Mutating a minibinder against a Variovorax DUF2384 protein

The target was a DUF2384 domain-containing protein from Variovorax.

Target sequence: MNKDAVVDPLDQRFNALLCGYRPTGGLARDSEIAARVAARNPGGFAWLARRIAHRELLFFTWREVLWFPVFQFERSDMSQRRGVACVVAELAGWTEDWERADWFLRPQRELGHRAPIALIDSQPQRIVEVARMERYLHNV

Starting binder sequence: MLSEEELERLFDELADALANDPSFLRGLVKIFKDPELLRLLKPEFEKNFDKMERIMRETKDPEERRKKFKKVFGKMIEEIKKKRKK

In silico complex, binder last:
């Protein structure tokens, strides 16, 4: 028997994301997001499906469940914050889903060592430009 | 997974998920994760998203949903088959 706790690396990544997103509303599982969208979003199911097809939703897969950072949604109507969609679209072609979730929590030198999630409401265009720069530099 | 049989099986699985399980999101993500499937299927999904939303809003019985989604997906598969023959 292993006397030291052996933590699955993915469990460690999930716990890190869970902790990182807690101050901004946490993570919600796919079934909960689907229910909230059905109840509150005028476009309902189709709105959600379109965002997925356009690579505009922020989520990652853990243990066969899609997990959504809640901050990306307006509580009243479950619309998505525009800056988030643009960032996700810029990153989605060349990053993994876990990397995109981490990206919003990662302090950036270009943002005065603040994480993008802290500035997404006040300076969404600035956050989009950082994502574009990273995509551009990835091509080199 | 570009054969006609594989497409039909994929859409049957998606229809079952939408009819019997509100977690259809997992099925869509699975399809759109594959770049070739995304390129092939996205135009047909775009044409049909409003119809799919109407089915979800207006049809609550899982068996009726499954039947209606299978009809929509059947038309999408036929459009894909037409494009492949060209």

All structures and outcomes described here were predicted by computation, and none was measured.

1. L25N and V29W, both in helix 2 of the starting binder, were together predicted to be strongly deleterious. In that design, the first template, Leu25 lay against target Asp30, Leu48, Ile52 and Phe68, and Val29 against target Ile52, Phe59 and Leu66. The variant could not be placed reliably on the target. A polar amide may have suited this largely hydrophobic surface poorly, or tryptophan may have been too bulky for the valine's place.

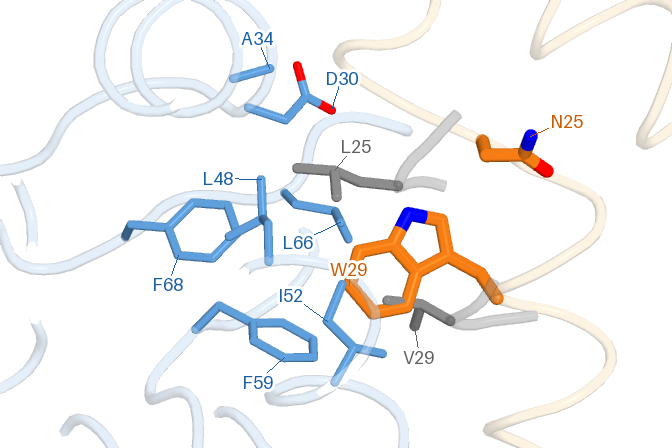
V29W and L25N laid onto the template's pose, with old side chains in gray, new ones in orange, and target residues including Leu48, Ile52, Phe59 and Leu66 in blue. In every panel, a dashed line is a polar contact in that particular model; the description keeps to bonds found in a majority of the models.

2. L25P alone gave a much higher predicted affinity. Proline kept the leucine's contact with target Leu48 and exchanged the others for target Phe45 and Ala49. Its binder neighbor Phe24 left target Phe45 and gained Asp30, Ile52 and Leu66, while binder Arg26 lost both a hydrogen bond to the backbone of target Glu64 and a close approach to the like-charged target Arg29. Proline is well tolerated at the start of a helix, and here it probably helped by reseating the beginning of helix 2. This variant became the template.

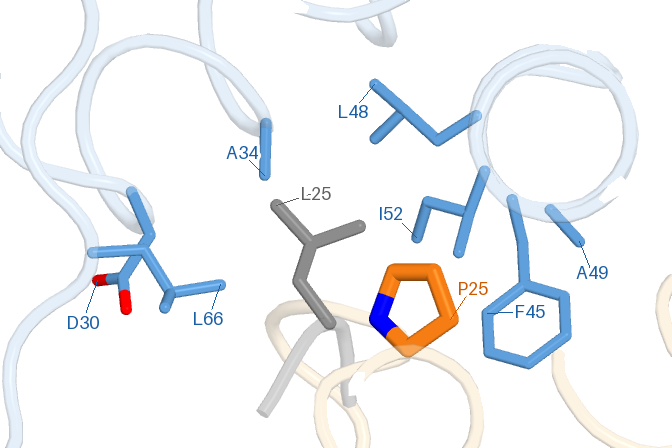
L25P among target Asp30, Phe45, Leu48, Ala49 and Ile52.

3. F24Y with R26Y, on either side of the proline, lowered predicted affinity sharply. Binder Phe24 had nestled among target Asp30, Ala34, Leu48, Ile52, Leu66 and Phe68, and binder Arg26 had formed a salt bridge with target Asp30 while touching Leu66. No dependable complex emerged. Burial of a hydroxyl in mostly nonpolar surroundings, or replacement of a flexible cation by a rigid ring, could have been responsible.

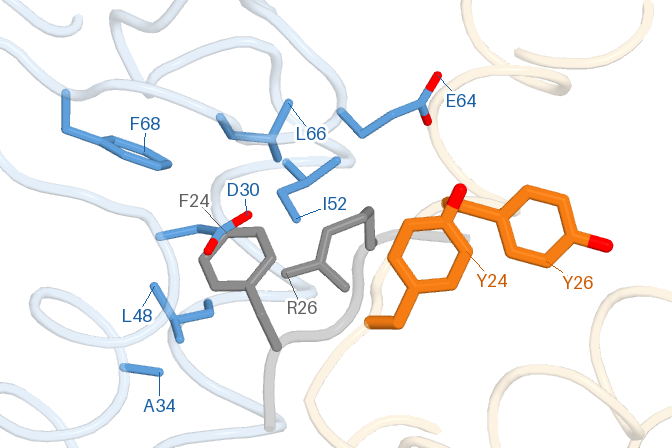
F24Y and R26Y laid onto the template's pose, near target Asp30, Leu48, Ile52, Glu64 and Leu66.

4. L28V and F32V, further along helix 2, were predicted to be highly deleterious as a pair. In the template, Leu28 rested on target Ala49, and Phe32 covered target Ile52 and Ala53 while its backbone hydrogen-bonded to target Arg55. The variant's position on the target was uncertain. Valine is shorter than either residue and less favorable in a helix, so packing or helix stability may have suffered.

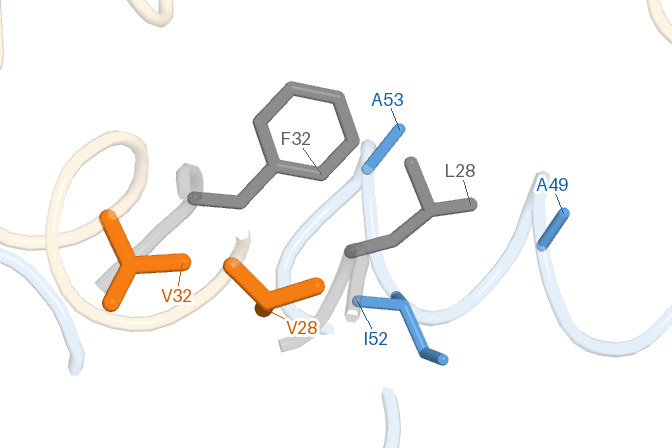
F32V and L28V laid onto the template's pose, facing target Ala49, Ile52 and Ala53.

5. F32D was combined with L38Q, K42T and M52L in helix 3, and predicted affinity was far lower. Binder Leu38 had touched target Ala53 and Arg55, Lys42 target Ala53 and His54, and Met52 target Phe45. The new contacts could not be established. Putting a carboxylate where the binder's Phe32 ring had covered nonpolar side chains was a plausible cost, although the other mutations may have contributed.

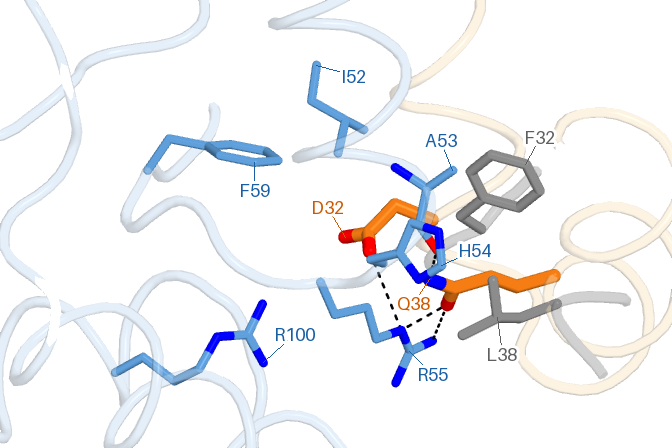
F32D and L38Q with target Ile52, Ala53, His54 and Arg55.

6. The helix 3 mutations E46R and E53D brought a large fall in predicted affinity. Binder Glu46 had hydrogen-bonded to target His54. Binder Glu53 had lain against target Gly43, Phe45 and Ala46, hydrogen-bonding to the backbone of the latter two at the start of a target helix. With no reliable model of the complex, the cause remained open, but an arginine at position 46 could have lost the histidine bond and been repelled by target Arg50 nearby.

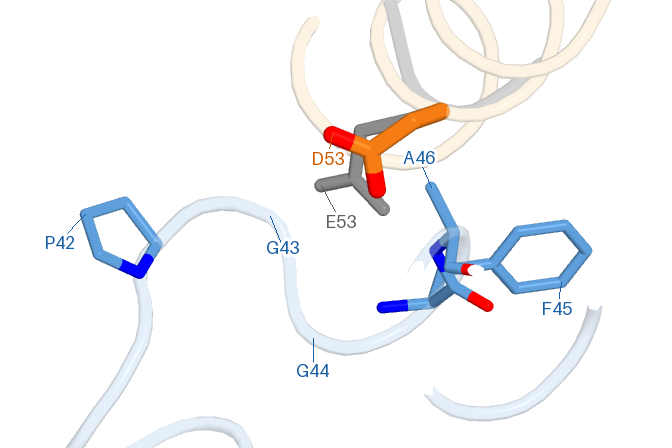
E53D laid onto the template's pose, beside target Gly43, Phe45 and Ala46.

7. A variant carrying P25D, E46Q, F49Y and E53D was predicted to be strongly deleterious. It put a charge where binder Pro25 had met hydrophobic residues, neutralized the partner of target His54, and shortened the acid at position 53. It also added a hydroxyl to binder Phe49, which had lain across target Ala49, Arg50 and Ala53. No clear binding mode was found, and the loss could not be assigned to any one mutation.

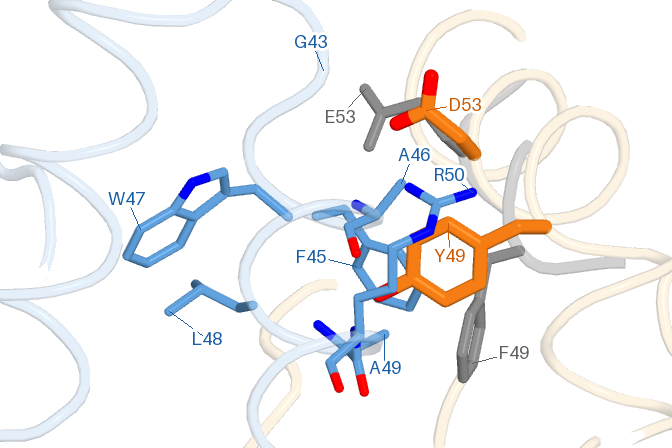
F49Y and E53D laid onto the template's pose, with target Phe45, Ala46, Ala49 and Arg50.

8. With P25Q and F32L, predicted affinity was much lower than the template's. Binder Pro25 had met target Phe45, Leu48 and Ala49, and binder Phe32 target Ile52 and Ala53, but their replacements could not be located with confidence. Glutamine may have undone the seating that proline gave helix 2, and leucine may have been a poor substitute for a broad, flat ring.

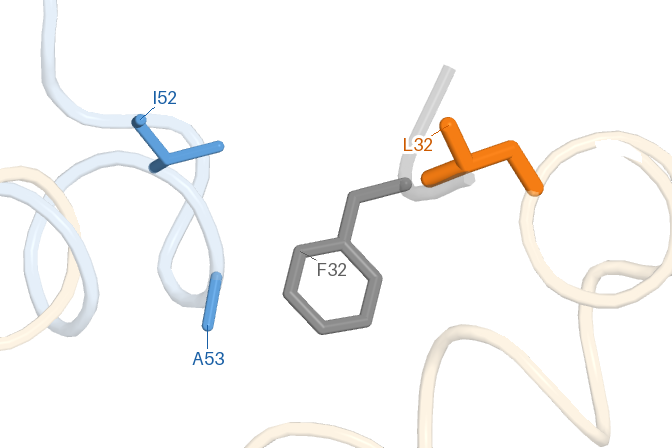
F32L laid onto the template's pose, opposite target Ile52 and Ala53.

9. F32I, made on its own, was predicted to be severely deleterious. The phenyl ring over target Ile52 and Ala53 gave way to a branched aliphatic group, and the model no longer settled on a trustworthy complex. Hydrophobicity alone was evidently insufficient at binder position 32. The reach and flat face of phenylalanine probably mattered, especially against an alanine, whose small side chain lets a ring lie close to the helix.

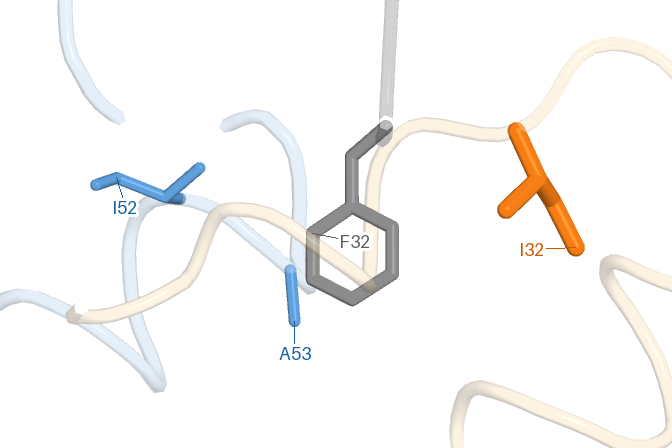
F32I laid onto the template's pose, next to target Ile52 and Ala53.

10. The single mutation K33L, in helix 2, greatly reduced predicted affinity. Binder Lys33 had only grazed target Arg55 and Glu96, yet the variant had no well-defined placement. Such marginal contacts did not explain so large an effect. One possibility was that this position at the rim of the interface needed a polar side chain.

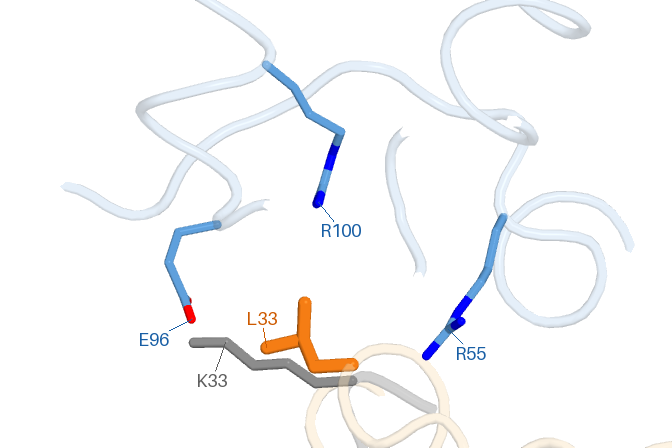
K33L laid onto the template's pose, with target Arg55, Glu96 and Arg100.

11. F24Y, V29L and F32P, all in helix 2, were jointly predicted to be very deleterious. The first two enlarged binder side chains that had both rested on target Ile52 and Leu66, and the third removed the ring from target Ile52 and Ala53. No credible arrangement of the two proteins was obtained. Unlike position 25, position 32 lay well beyond the first helical turn, so proline there may also have broken the helix's hydrogen bonding.

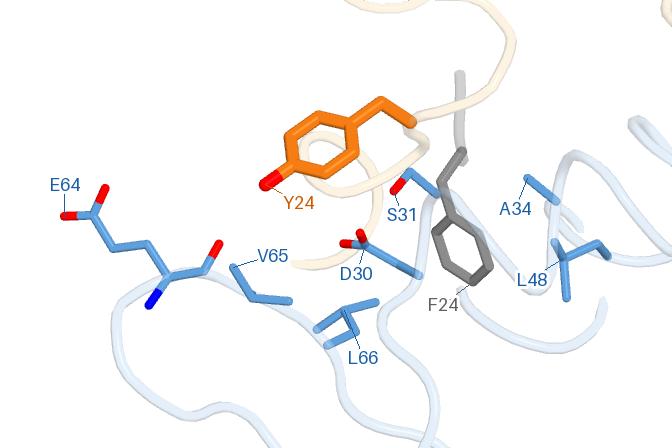
F24Y surrounded by target Asp30, Ala34, Leu48 and Leu66.

12. K33S, E53D and I77L together were predicted to be beneficial. Binder Ser33 still brushed target Arg55 but no longer reached Glu96. Binder Asp53 reproduced the glutamate's packing and its hydrogen bonds to the backbone of target Phe45 and Ala46, which suggested that E53D had not by itself caused the losses in variants 6 and 7. Position 77, in helix 4, had no persistent target contact before or after, and binder Pro25 lost touch with target Ala49. The contacts offered no clear reason for the gain. All three mutations entered the template.

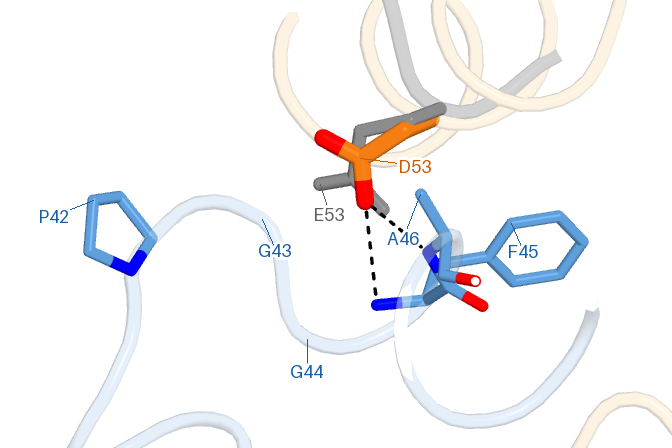
E53D beside the target segment from Pro42 to Ala46.

13. Adding F32V, S33E and M56L made predicted affinity far lower. Binder Val32 kept target Ile52 and gained packing and a backbone hydrogen bond with target Arg55, but lost the ring's contact with Ala53. Binder Glu33 came close to the like-charged target Asp97, while Leu56 in helix 3 touched target Phe45 as methionine had. Binder Pro25 and Leu38 also parted from target Leu48 and Ala53, respectively. Poorer hydrophobic packing and charge repulsion were both likely contributors.

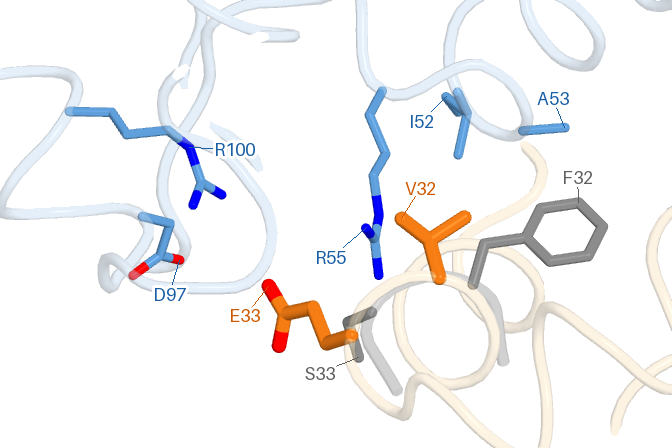
F32V and S33E with target Ile52, Ala53, Arg55 and Asp97.

14. F24W with R26K, at the start of helix 2, raised predicted affinity. Binder Trp24 kept target Ala34 and Leu48, gave up Asp30, Ile52, Leu66 and Phe68, and reached target Phe45. Binder Lys26 traded the arginine's salt bridge with target Asp30 for packing against target Glu64 and Leu66 and a hydrogen bond to the Glu64 backbone. Target Asp30 instead hydrogen-bonded to binder Ser23. Binder Pro25 moved from target Phe45 and Leu48 to Asp30 and Ala34, and binder Leu38 left target Ala53. The larger ring may have favored this rearrangement, though neither mutation was tested alone. Both were carried forward.

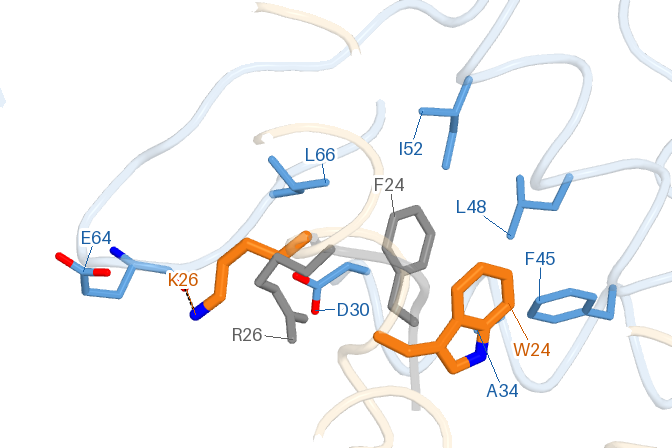
F24W and R26K among target Asp30, Ala34, Phe45, Leu48, Glu64 and Leu66.

15. The combination of L28I, F32Y, D53Y and R57E was predicted to be strongly deleterious. Binder Leu28 had lain against target Ala49 and Ile52, and Phe32 against target Ile52 and Ala53, whereas Arg57 in helix 3 had made no lasting contact. The variant's interface could not be modelled reliably. Tyrosine at position 53 probably could not replace a carboxylate bound to backbone amides, and the changes in helix 2 may have disturbed packing as well.

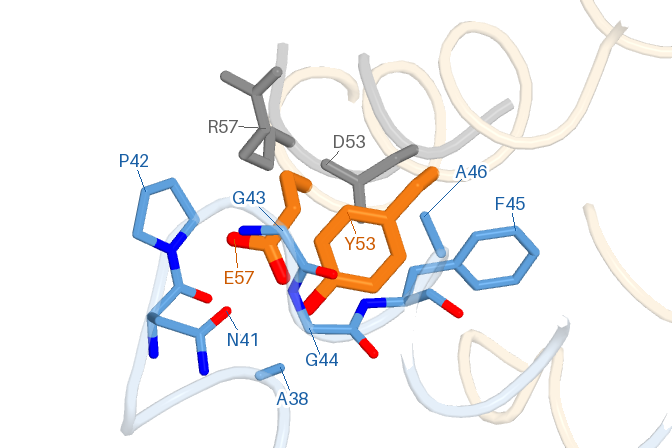
D53Y and R57E laid onto the template's pose, near target Asn41, Gly43, Phe45 and Ala46.

16. V29A in helix 2, with L38S, F49V and I55V in helix 3, was predicted to be beneficial. Binder Ala29 lost target Ile52 and Phe59, kept Leu66 and gained a backbone hydrogen bond to target Arg55, which binder Ser38 no longer touched. Binder Val49 retained target Ala46 and Arg50 but released Ala49 and Ala53, and position 55 remained without a stable contact. Elsewhere, binder Trp24 gained target Ala49, and binder Pro25 shifted from target Ala34 to Ile52. Binder Lys26 formed a backbone hydrogen bond to target Asp30, giving up its bond to Glu64 and its contact with Leu66. Every new side chain was smaller, which may have let the helices settle more snugly, although no single mutation could be credited. All four were kept.

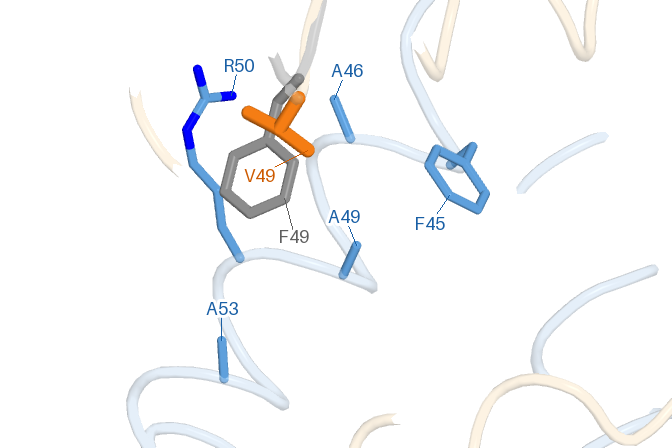
F49V facing target Ala46, Ala49, Arg50 and Ala53.

Variant 16 was the best design overall, with a confidently modelled interface and a much higher predicted affinity than the start. It carried F24W, L25P, R26K, V29A, K33S, L38S, F49V, E53D, I55V and I77L.

Final binder sequence: MLSEEELERLFDELADALANDPSWPKGLAKIFSDPELSRLLKPEFEKNVDKMDRVMRETKDPEERRKKFKKVFGKMLEEIKKKRKK

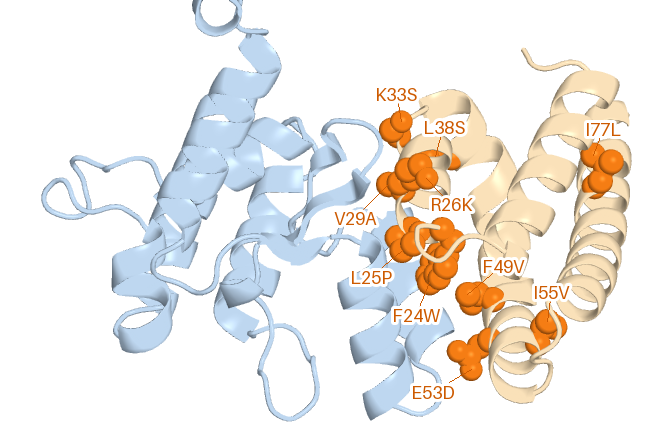
The whole final complex, with the target in pale blue, the binder in pale orange, and side chains that differ from the start as orange spheres.

The predictions favored a binder that covered the target's nonpolar face of Phe45, Leu48, Ala49, Ile52 and Ala53. On binder helix 2, single mutations supported proline at position 25 and phenylalanine at 32. Combined mutations suggested tryptophan at 24, leucine at 28, a small side chain at 29, and lysine at 26, where a salt bridge to target Asp30 was dispensable. Binder Leu18, Met52 and Met56 gathered around target Phe45, and the binder's own Phe45 covered target Ala49 and Ala53.

Around this core, the favored design placed acids on helix 3: Asp53 at the backbone of target Phe45 and Ala46, Glu46 with target Arg50 and His54, and Asp50 with target Arg50. Large side chains were not required at binder positions 38 and 49. The predictions argued most directly against isoleucine at 32 and leucine at 33, and every variant that replaced Phe32 fared much worse. Less certainly, since these mutations came in groups, they disfavored tyrosine at 24, polar residues at 25, added bulk at 29, an acid at 33 near target Asp97, and loss of the acids at 46 and 53.